The target is a phage tail assembly protein from Clostridium.

Target sequence: MENNIEIIGTGTLKLKRPISIDGKETNEIKYDFDKLTGMDIEEVFKEATRSGYMISASYELDPIIGGRMFAKASDLDFSDVNRLKLKDYTEAANIARAFFIQDSDGNQEESN

Starting minibinder sequence: SEIEIEIIRLFASLVKDISNLLDVYDDFKPKYSEEEAEKLFIKYLRILIRRYRELLEKIIEKYRKEKQ

Predicted complex (target, then binder):
């Protein structure tokens, strides 16, 4: 049996603690990381920096960047994702971070 | 000194990155194969070591230029 793990870029996060988004009780959030582009990462960096958050050198492991990218993948504002109860927020950020590091080959600078 | 502060901040950043990697690994391990989770963790740990070695080298070189 193969053990090659593929983290699928689309799915649904079932919330342990529902929240209200735009006046509607929400108990699950659908996401699609496959639609995201470099523009989304650039926008997330601008938004996080504007908010005063210092992004770590390894942004793909940063839980705030993870949450912001999850919001992009879900077509939600980060302010809504940021209101998730901590366990749900952590799961959302982990989904994003696992997807990013699974596909990474290290993003090393190419030898010239 | 300023260089000592930069090194302390770099170390704190490294600890933060390692802690974040462990969080992802702990979440990943029960959902997937333990072997694949360990491969991913080791792969990324090597990436972090390279990044921080490069960052430290830049700080040291800055210090050397300032002494000249």
């Amino acid at each position: 049996m193969e053990n090659n793990i593929e983290i699928i870029g689309t799915g649904t996060l079932k919330l342990k603690r529902p929240i209200s988004i735009d006046g509607k009780e929400t108990n699950e959030i659908k996401y699609d990381f496959d639609k995201l582009t470099g523009m989304d990462i650039e926008e997330v960096f601008k938004e996080a920096t504007r908010s005063g958050y210092m992004i770590s050198a390894s942004y793909e492991l940063d839980p705030i960047i993870g949450g912001r990218m999850f919001a992009k993948a879900s077509d939600l504002d980060f302010s809504d994702v940021n209101r998730l109860k901590l366990k749900d927020y952590t799961e959302a950020a982990n989904i994003a971070r696992a997807f990013f590091i699974q596909d990474s080959d290290g993003n090393q600078e190419e030898s010239n | 000194s300023e260089i000592e502060i930069e090194i302390i901040r770099l170390f704190a950043s490294l600890v933060k990155d390692i802690s974040n990697l462990l969080d992802v690994y702990d979440d990943f391990k029960p959902k997937y194969s333990e072997e694949e989770a360990e491969k991913l963790f080791i792969k990324y740990l090597r990436i972090l070591i390279r990044r921080y070695r490069e960052l430290l080298e830049k700080i040291i070189e800055k210090y050397r230029k300032e002494k000249q």

The structures and binding effects described here may be plausible, but all are computed and none has been measured.

## Step 1: Lys43 to arginine

The substitution p.Lys43Arg scores level with the starting design, which remains the current lead. On the binder's second helix, lysine only grazes target Gln102, Ser104 and Asp105, and arginine is just as loosely placed near Ile101, Gln102 and Asp103. The positive charge finds no firm partner in either form.

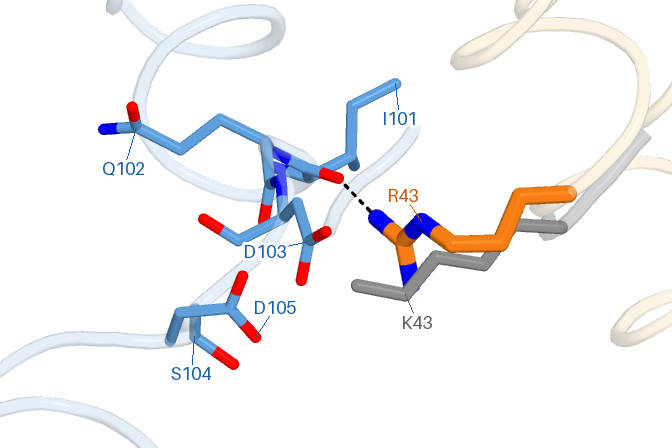
Close-up of p.Lys43Arg by target residues Ile101 to Asp105, with the old side chain gray, the new one orange and the target blue. Each close-up shows one of several predicted models, with close polar atoms joined by dashes; the text follows the consensus of the predictions, so the two can differ.

## Step 2: Tyr32 to leucine

p.Tyr32Leu is expected to reduce affinity and is set aside. Tyrosine, on the binder's first helix, rests against target loop residues Ile5 and Ile7. The leucine variant cannot be placed reliably, so its contacts are unknown, but the ring's broad face may matter here.

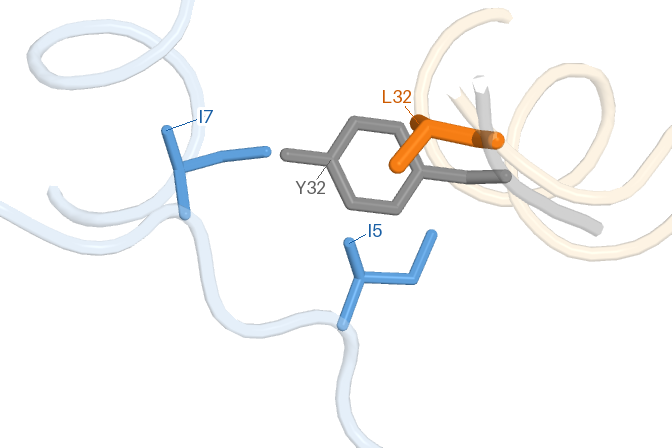
Close-up of p.Tyr32Leu with target Ile5 and Ile7.

## Step 3: Glu36 to phenylalanine

With p.Glu36Phe, the design scores above the start and becomes the current lead. Both side chains lie against target Ile5 from the second helix, but an aromatic ring is probably a better neighbor for isoleucine than a carboxylate.

The binder also resettles. Its Lys16 gains a hydrogen bond to the target's Met54 backbone, its Asp17 switches from the side chain of target Ser58 to the backbone, and its Phe28 meets target Asn94. Binder Asp27 escapes the like charge of target Glu91, while binder Asn20 gives up a hydrogen bond to the target's Leu61 backbone.

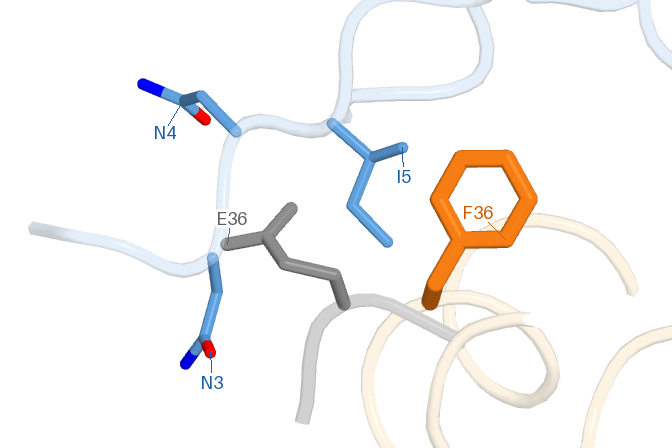
Close-up of p.Glu36Phe with target Asn3, Asn4 and Ile5.

## Step 4: Phe36 to valine

A large drop in affinity is expected from p.Phe36Val, so phenylalanine stays. Valine still touches target Ile5, but much of the earlier rearrangement reverses: binder Phe28 leaves target Asn94, and binder Asp27 again approaches target Glu91. Hydrophobicity alone seems insufficient, and the larger ring may be what seats the binder.

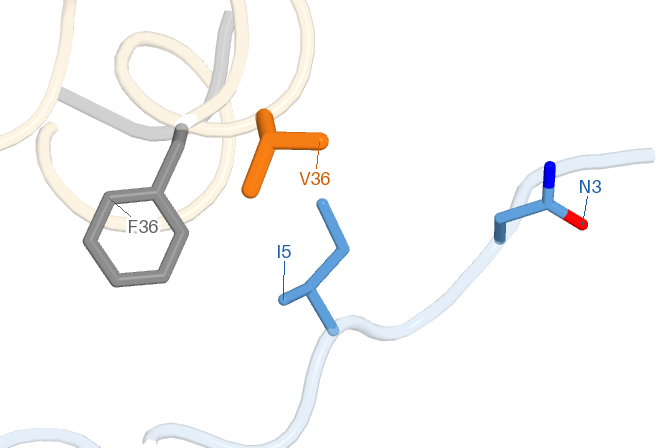
Close-up of p.Phe36Val with target Asn3 and Ile5.

## Step 5: Asp17 to glutamate

p.Asp17Glu scores far below the current lead and is dropped. From the first helix, aspartate hydrogen-bonds to target Ser56 and the backbone of Ser58. Glutamate yields no dependable model of the complex. Since the charge is unchanged, the extra methylene may carry the carboxylate past its partners.

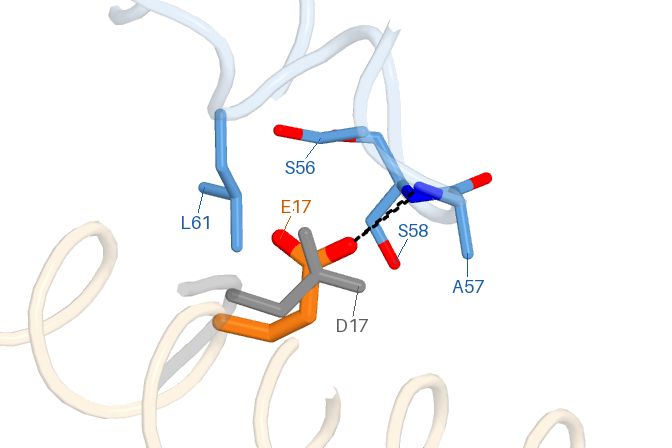
Close-up of p.Asp17Glu with target Ser56, Ala57, Ser58 and Leu61.

## Step 6: Leu48 to methionine

Expected affinity is essentially unchanged by p.Leu48Met, and leucine is retained. In the current lead, this second-helix leucine only brushes target Ser58. Methionine adds a faint contact with target Leu61, while binder Arg51 loses its hydrogen bond to that serine. Neither nonpolar side chain engages the target much.

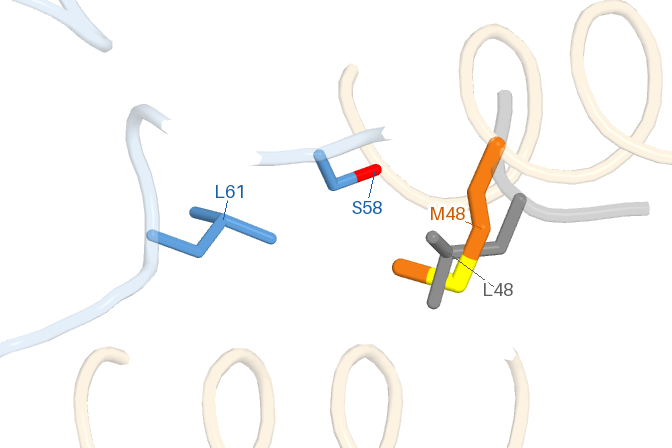
Close-up of p.Leu48Met with target Ser58 and Leu61.

## Step 7: Lys31 to arginine

The p.Lys31Arg variant scores below the current lead and is not kept. Either residue forms a salt bridge from the first helix to target Glu91. Elsewhere, binder Val24 gains contact with target Ile101 and binder Phe28 loses target Asn94. The bulkier guanidinium may disturb nearby packing, though the contacts give no clear explanation.

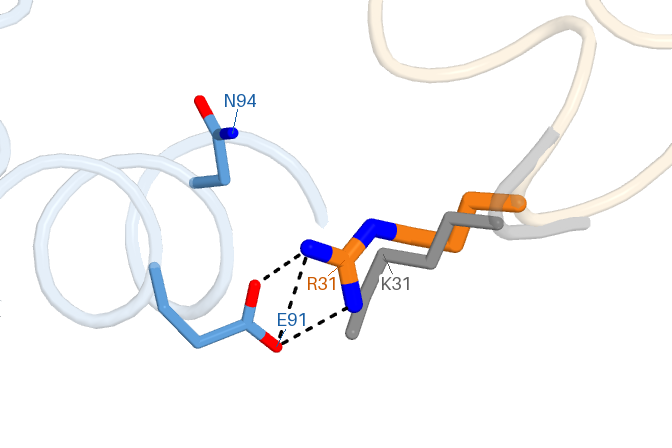
Close-up of p.Lys31Arg with target Glu91 and Asn94.

## Step 8: Asp17 to asparagine

p.Asp17Asn is expected to reduce affinity sharply, leaving aspartate in place. Asparagine is about the right size to inherit the hydrogen bonds to target Ser56 and Ser58, yet the variant's placement is too uncertain to read. Taken with glutamate, this suggests that the loop needs both a short reach and a charged acceptor.

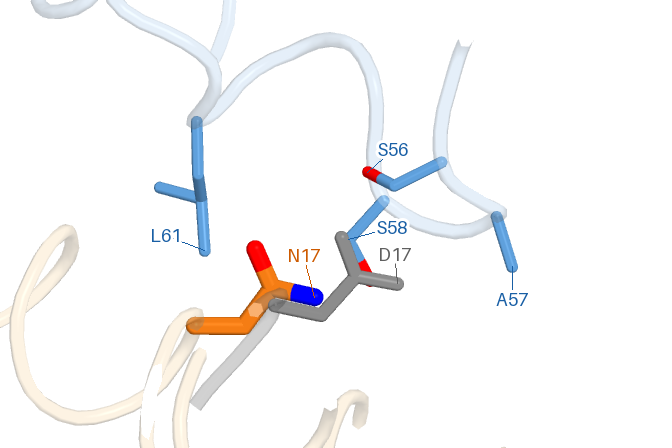
Close-up of p.Asp17Asn with target Ser56, Ala57, Ser58 and Leu61.

## Step 9: Lys43 to arginine, with Phe36 present

On this background, p.Lys43Arg scores below the current lead and is discarded. Lysine now hydrogen-bonds to the backbone of target Asp103 and lies against Ser104, whereas arginine leans on Asp105 without that bond. Binder Phe28 and Tyr32 also lose target Asn94 and Ala98, respectively. A substitution that is neutral in step 1 probably costs something here because lysine has contacts to lose.

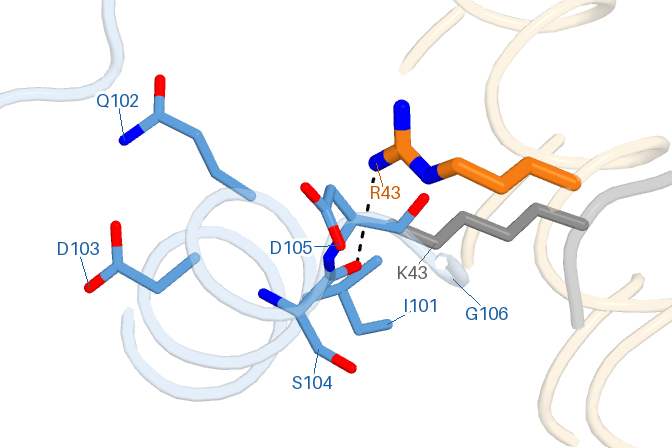
Close-up of p.Lys43Arg with target residues Ile101 to Gly106.

## Step 10: Lys43 to tyrosine

p.Lys43Tyr scores well below the current lead, by a wide margin, and lysine stays. Like arginine, tyrosine trades the hydrogen bond to target Asp103 for contact with Asp105, and binder Phe28 and Tyr32 suffer the same losses. A bulky, rigid ring seems poorly suited to this polar stretch of the target.

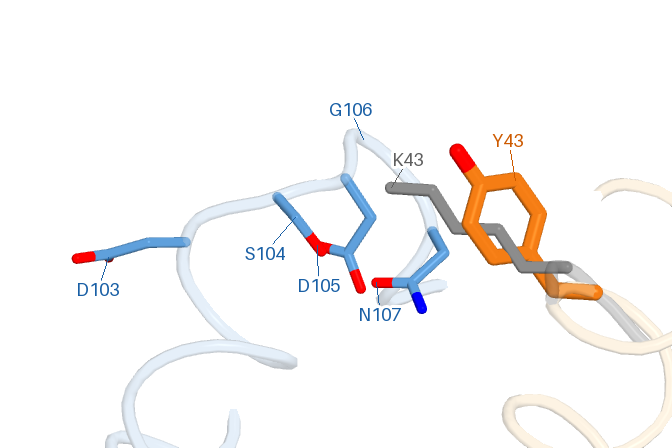
Close-up of p.Lys43Tyr with target residues Asp103 to Asn107.

## Step 11: Leu48 to threonine

p.Leu48Thr is expected to enhance affinity greatly, and it joins Phe36 in the current lead. Where leucine hardly reaches target Ser58, threonine forms a hydrogen bond with it. Binder Asp17 and Tyr52 also gain hydrogen bonds to the backbone of target Ala57. A small polar side chain apparently lets this loop bond with both binder helices.

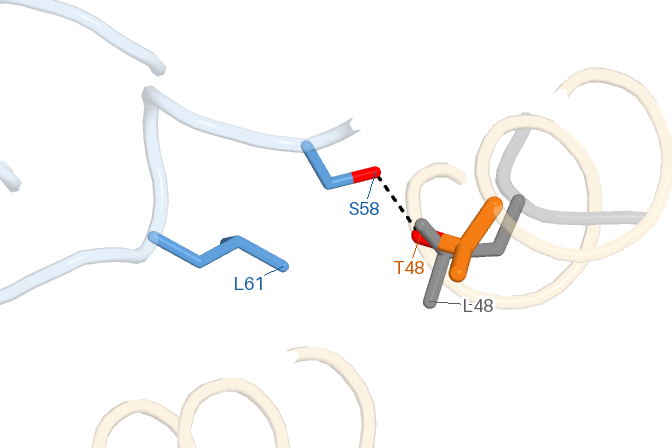
Close-up of p.Leu48Thr with target Ser58 and Leu61.

## Step 12: Lys16 to glutamate

The charge reversal p.Lys16Glu scores far below the current lead and is not adopted. Lysine, on the first helix, forms a salt bridge with target Asp62 and a hydrogen bond with Tyr53. Glutamate loses both and puts a negative charge beside Asp62, a likely source of repulsion. Farther along the helix, binder Phe28 and Tyr32 lose some of their packing.

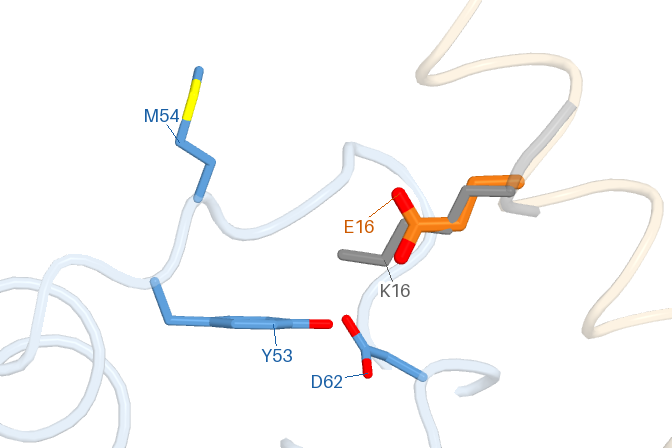
Close-up of p.Lys16Glu with target Tyr53, Met54 and Asp62.

## Step 13: Asp27 to phenylalanine

Affinity is expected to fall with p.Asp27Phe, so the current lead stands. Aspartate, on the first helix, touches target Asn94 and hydrogen-bonds to it; phenylalanine keeps only the touch. Neighboring binder Phe28 also loses target Asn94 and Arg97. Added nonpolar surface seems a poor exchange for a polar partner here.

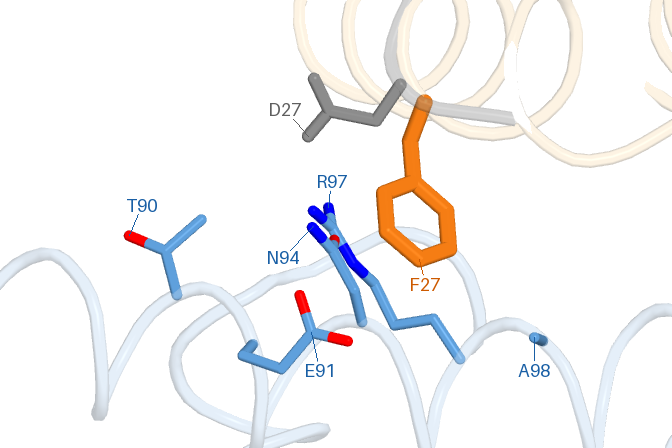
Close-up of p.Asp27Phe with target Thr90, Glu91, Asn94, Arg97 and Ala98.

## Step 14: Phe28 to leucine

p.Phe28Leu scores about the same as the current lead, which keeps phenylalanine. The ring lies along a target helix, against Asn94, Arg97, Ala98 and Ile101, while leucine only skims Ile7, Ala98 and Ile101. Binder Asp17 and Tyr52 lose their bonds to target Ala57, and binder Arg50 picks up target Glu110. The contacts do not explain why so much loss costs so little.

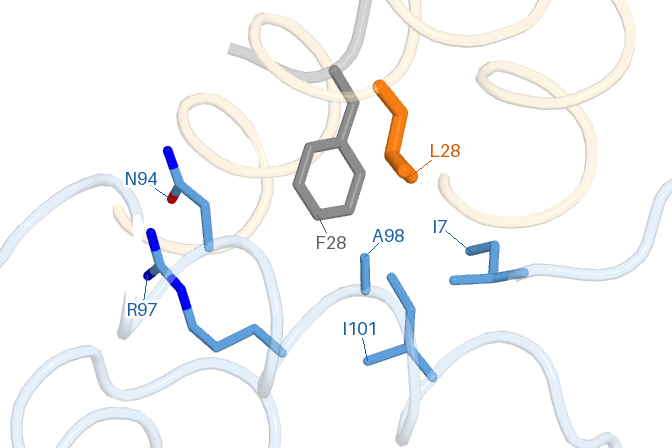
Close-up of p.Phe28Leu with target Ile7, Asn94, Arg97, Ala98 and Ile101.

## Step 15: Lys43 to asparagine

No appreciable change in affinity is expected from p.Lys43Asn, and it is not carried forward. In the Thr48 design, lysine merely grazes target Ile101, and asparagine is similarly loose near Ser104 and Asp105. With no hydrogen bond at stake in this background, a smaller polar residue appears to serve equally well.

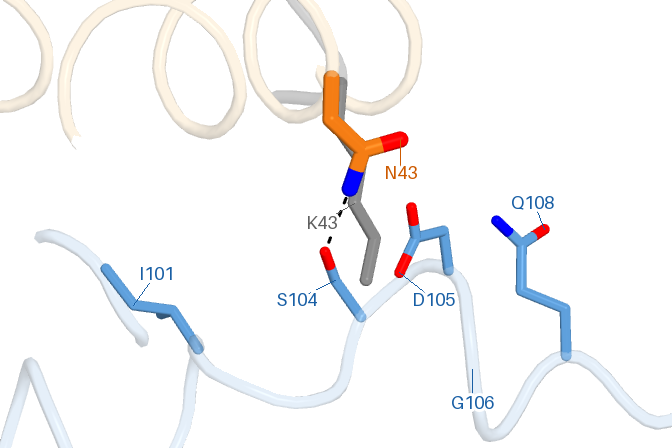
Close-up of p.Lys43Asn with target Ile101, Ser104, Asp105, Gly106 and Gln108.

## Step 16: Thr48 to valine

p.Thr48Val is expected to reduce affinity markedly, and threonine stays. Valine has nearly the same shape, with a methyl in place of the hydroxyl. It makes only glancing contact with target Ser58 and Leu61, and the bonds from binder Asp17 and Tyr52 to target Ala57 disappear. This points to the hydroxyl, more than small size, as threonine's advantage.

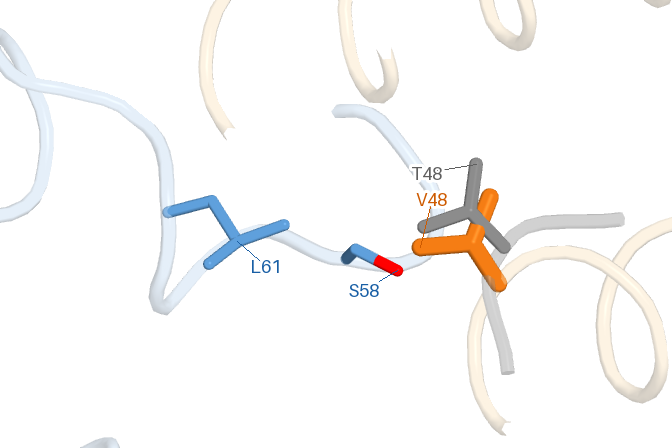
Close-up of p.Thr48Val with target Ser58 and Leu61.

## Step 17: Glu35 to aspartate

The p.Glu35Asp variant scores on a par with the current lead and is left aside. Neither acid holds a lasting contact with the target from this second-helix position. Binder Phe36 loses its contact with target Ile7, at no evident cost.

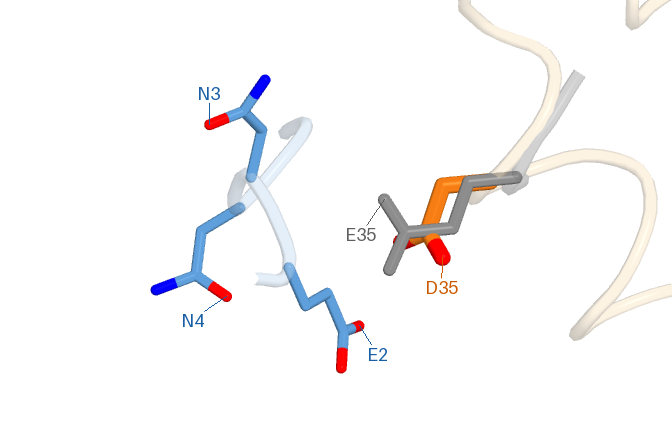
Close-up of p.Glu35Asp with target Glu2, Asn3 and Asn4.

## Step 18: Lys39 to glutamine

p.Lys39Gln leaves expected affinity about where it is, and lysine is kept. From the second helix, lysine lightly touches target Asp105, and glutamine lightly touches Glu2 and Asn3. The charge seems to contribute little at this edge of the interface.

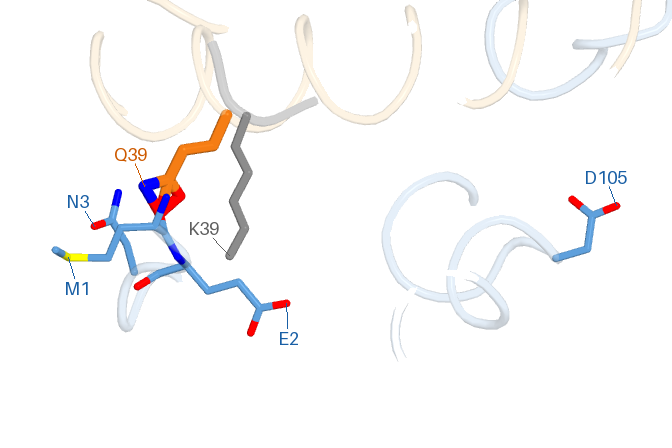
Close-up of p.Lys39Gln with target Met1, Glu2, Asn3 and Asp105.

## The resulting design

The best design overall combines p.Glu36Phe and p.Leu48Thr. It scores far above the start, and its interface is modelled with confidence.

Final sequence: SEIEIEIIRLFASLVKDISNLLDVYDDFKPKYSEEFAEKLFIKYLRITIRRYRELLEKIIEKYRKEKQ

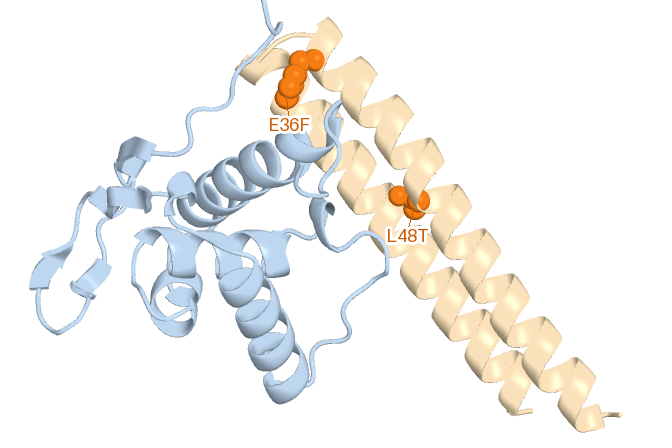
The whole final complex, with the target pale blue, the binder pale orange and the side chains that differ from the start as orange spheres.

## What the target wants from a binder

Along the target loop from Tyr53 to Asp62, the predictions favor precisely fitted polar groups. These are a positive charge at binder position 16 facing Asp62, aspartate at 17 for the serines and backbone, and threonine at 48 with its hydroxyl on Ser58. Binder Arg51 and Tyr52, neither of them varied, add hydrogen bonds to this loop, and Arg51 pairs with target Glu60.

At target Ile5 and Ile7, the predictions favor aromatic rings at binder positions 32 and 36. Along the neighboring target helix, they prefer binder Lys31 opposite Glu91 and binder Asp27 opposite Asn94. Binder Leu21, Leu40 and Tyr44 cover target Leu61 and Ile101, although their importance is untested. Binder positions 28, 35 and 39 each tolerate the replacement tried, and position 43 accepts asparagine.

The predictions argue against an acid at binder position 16, a longer or neutral residue at 17, a nonpolar residue at 48 and small aliphatic side chains at 32 or 36. They also disfavor phenylalanine at 27, arginine at 31 and, with Phe36 present, arginine or tyrosine at 43.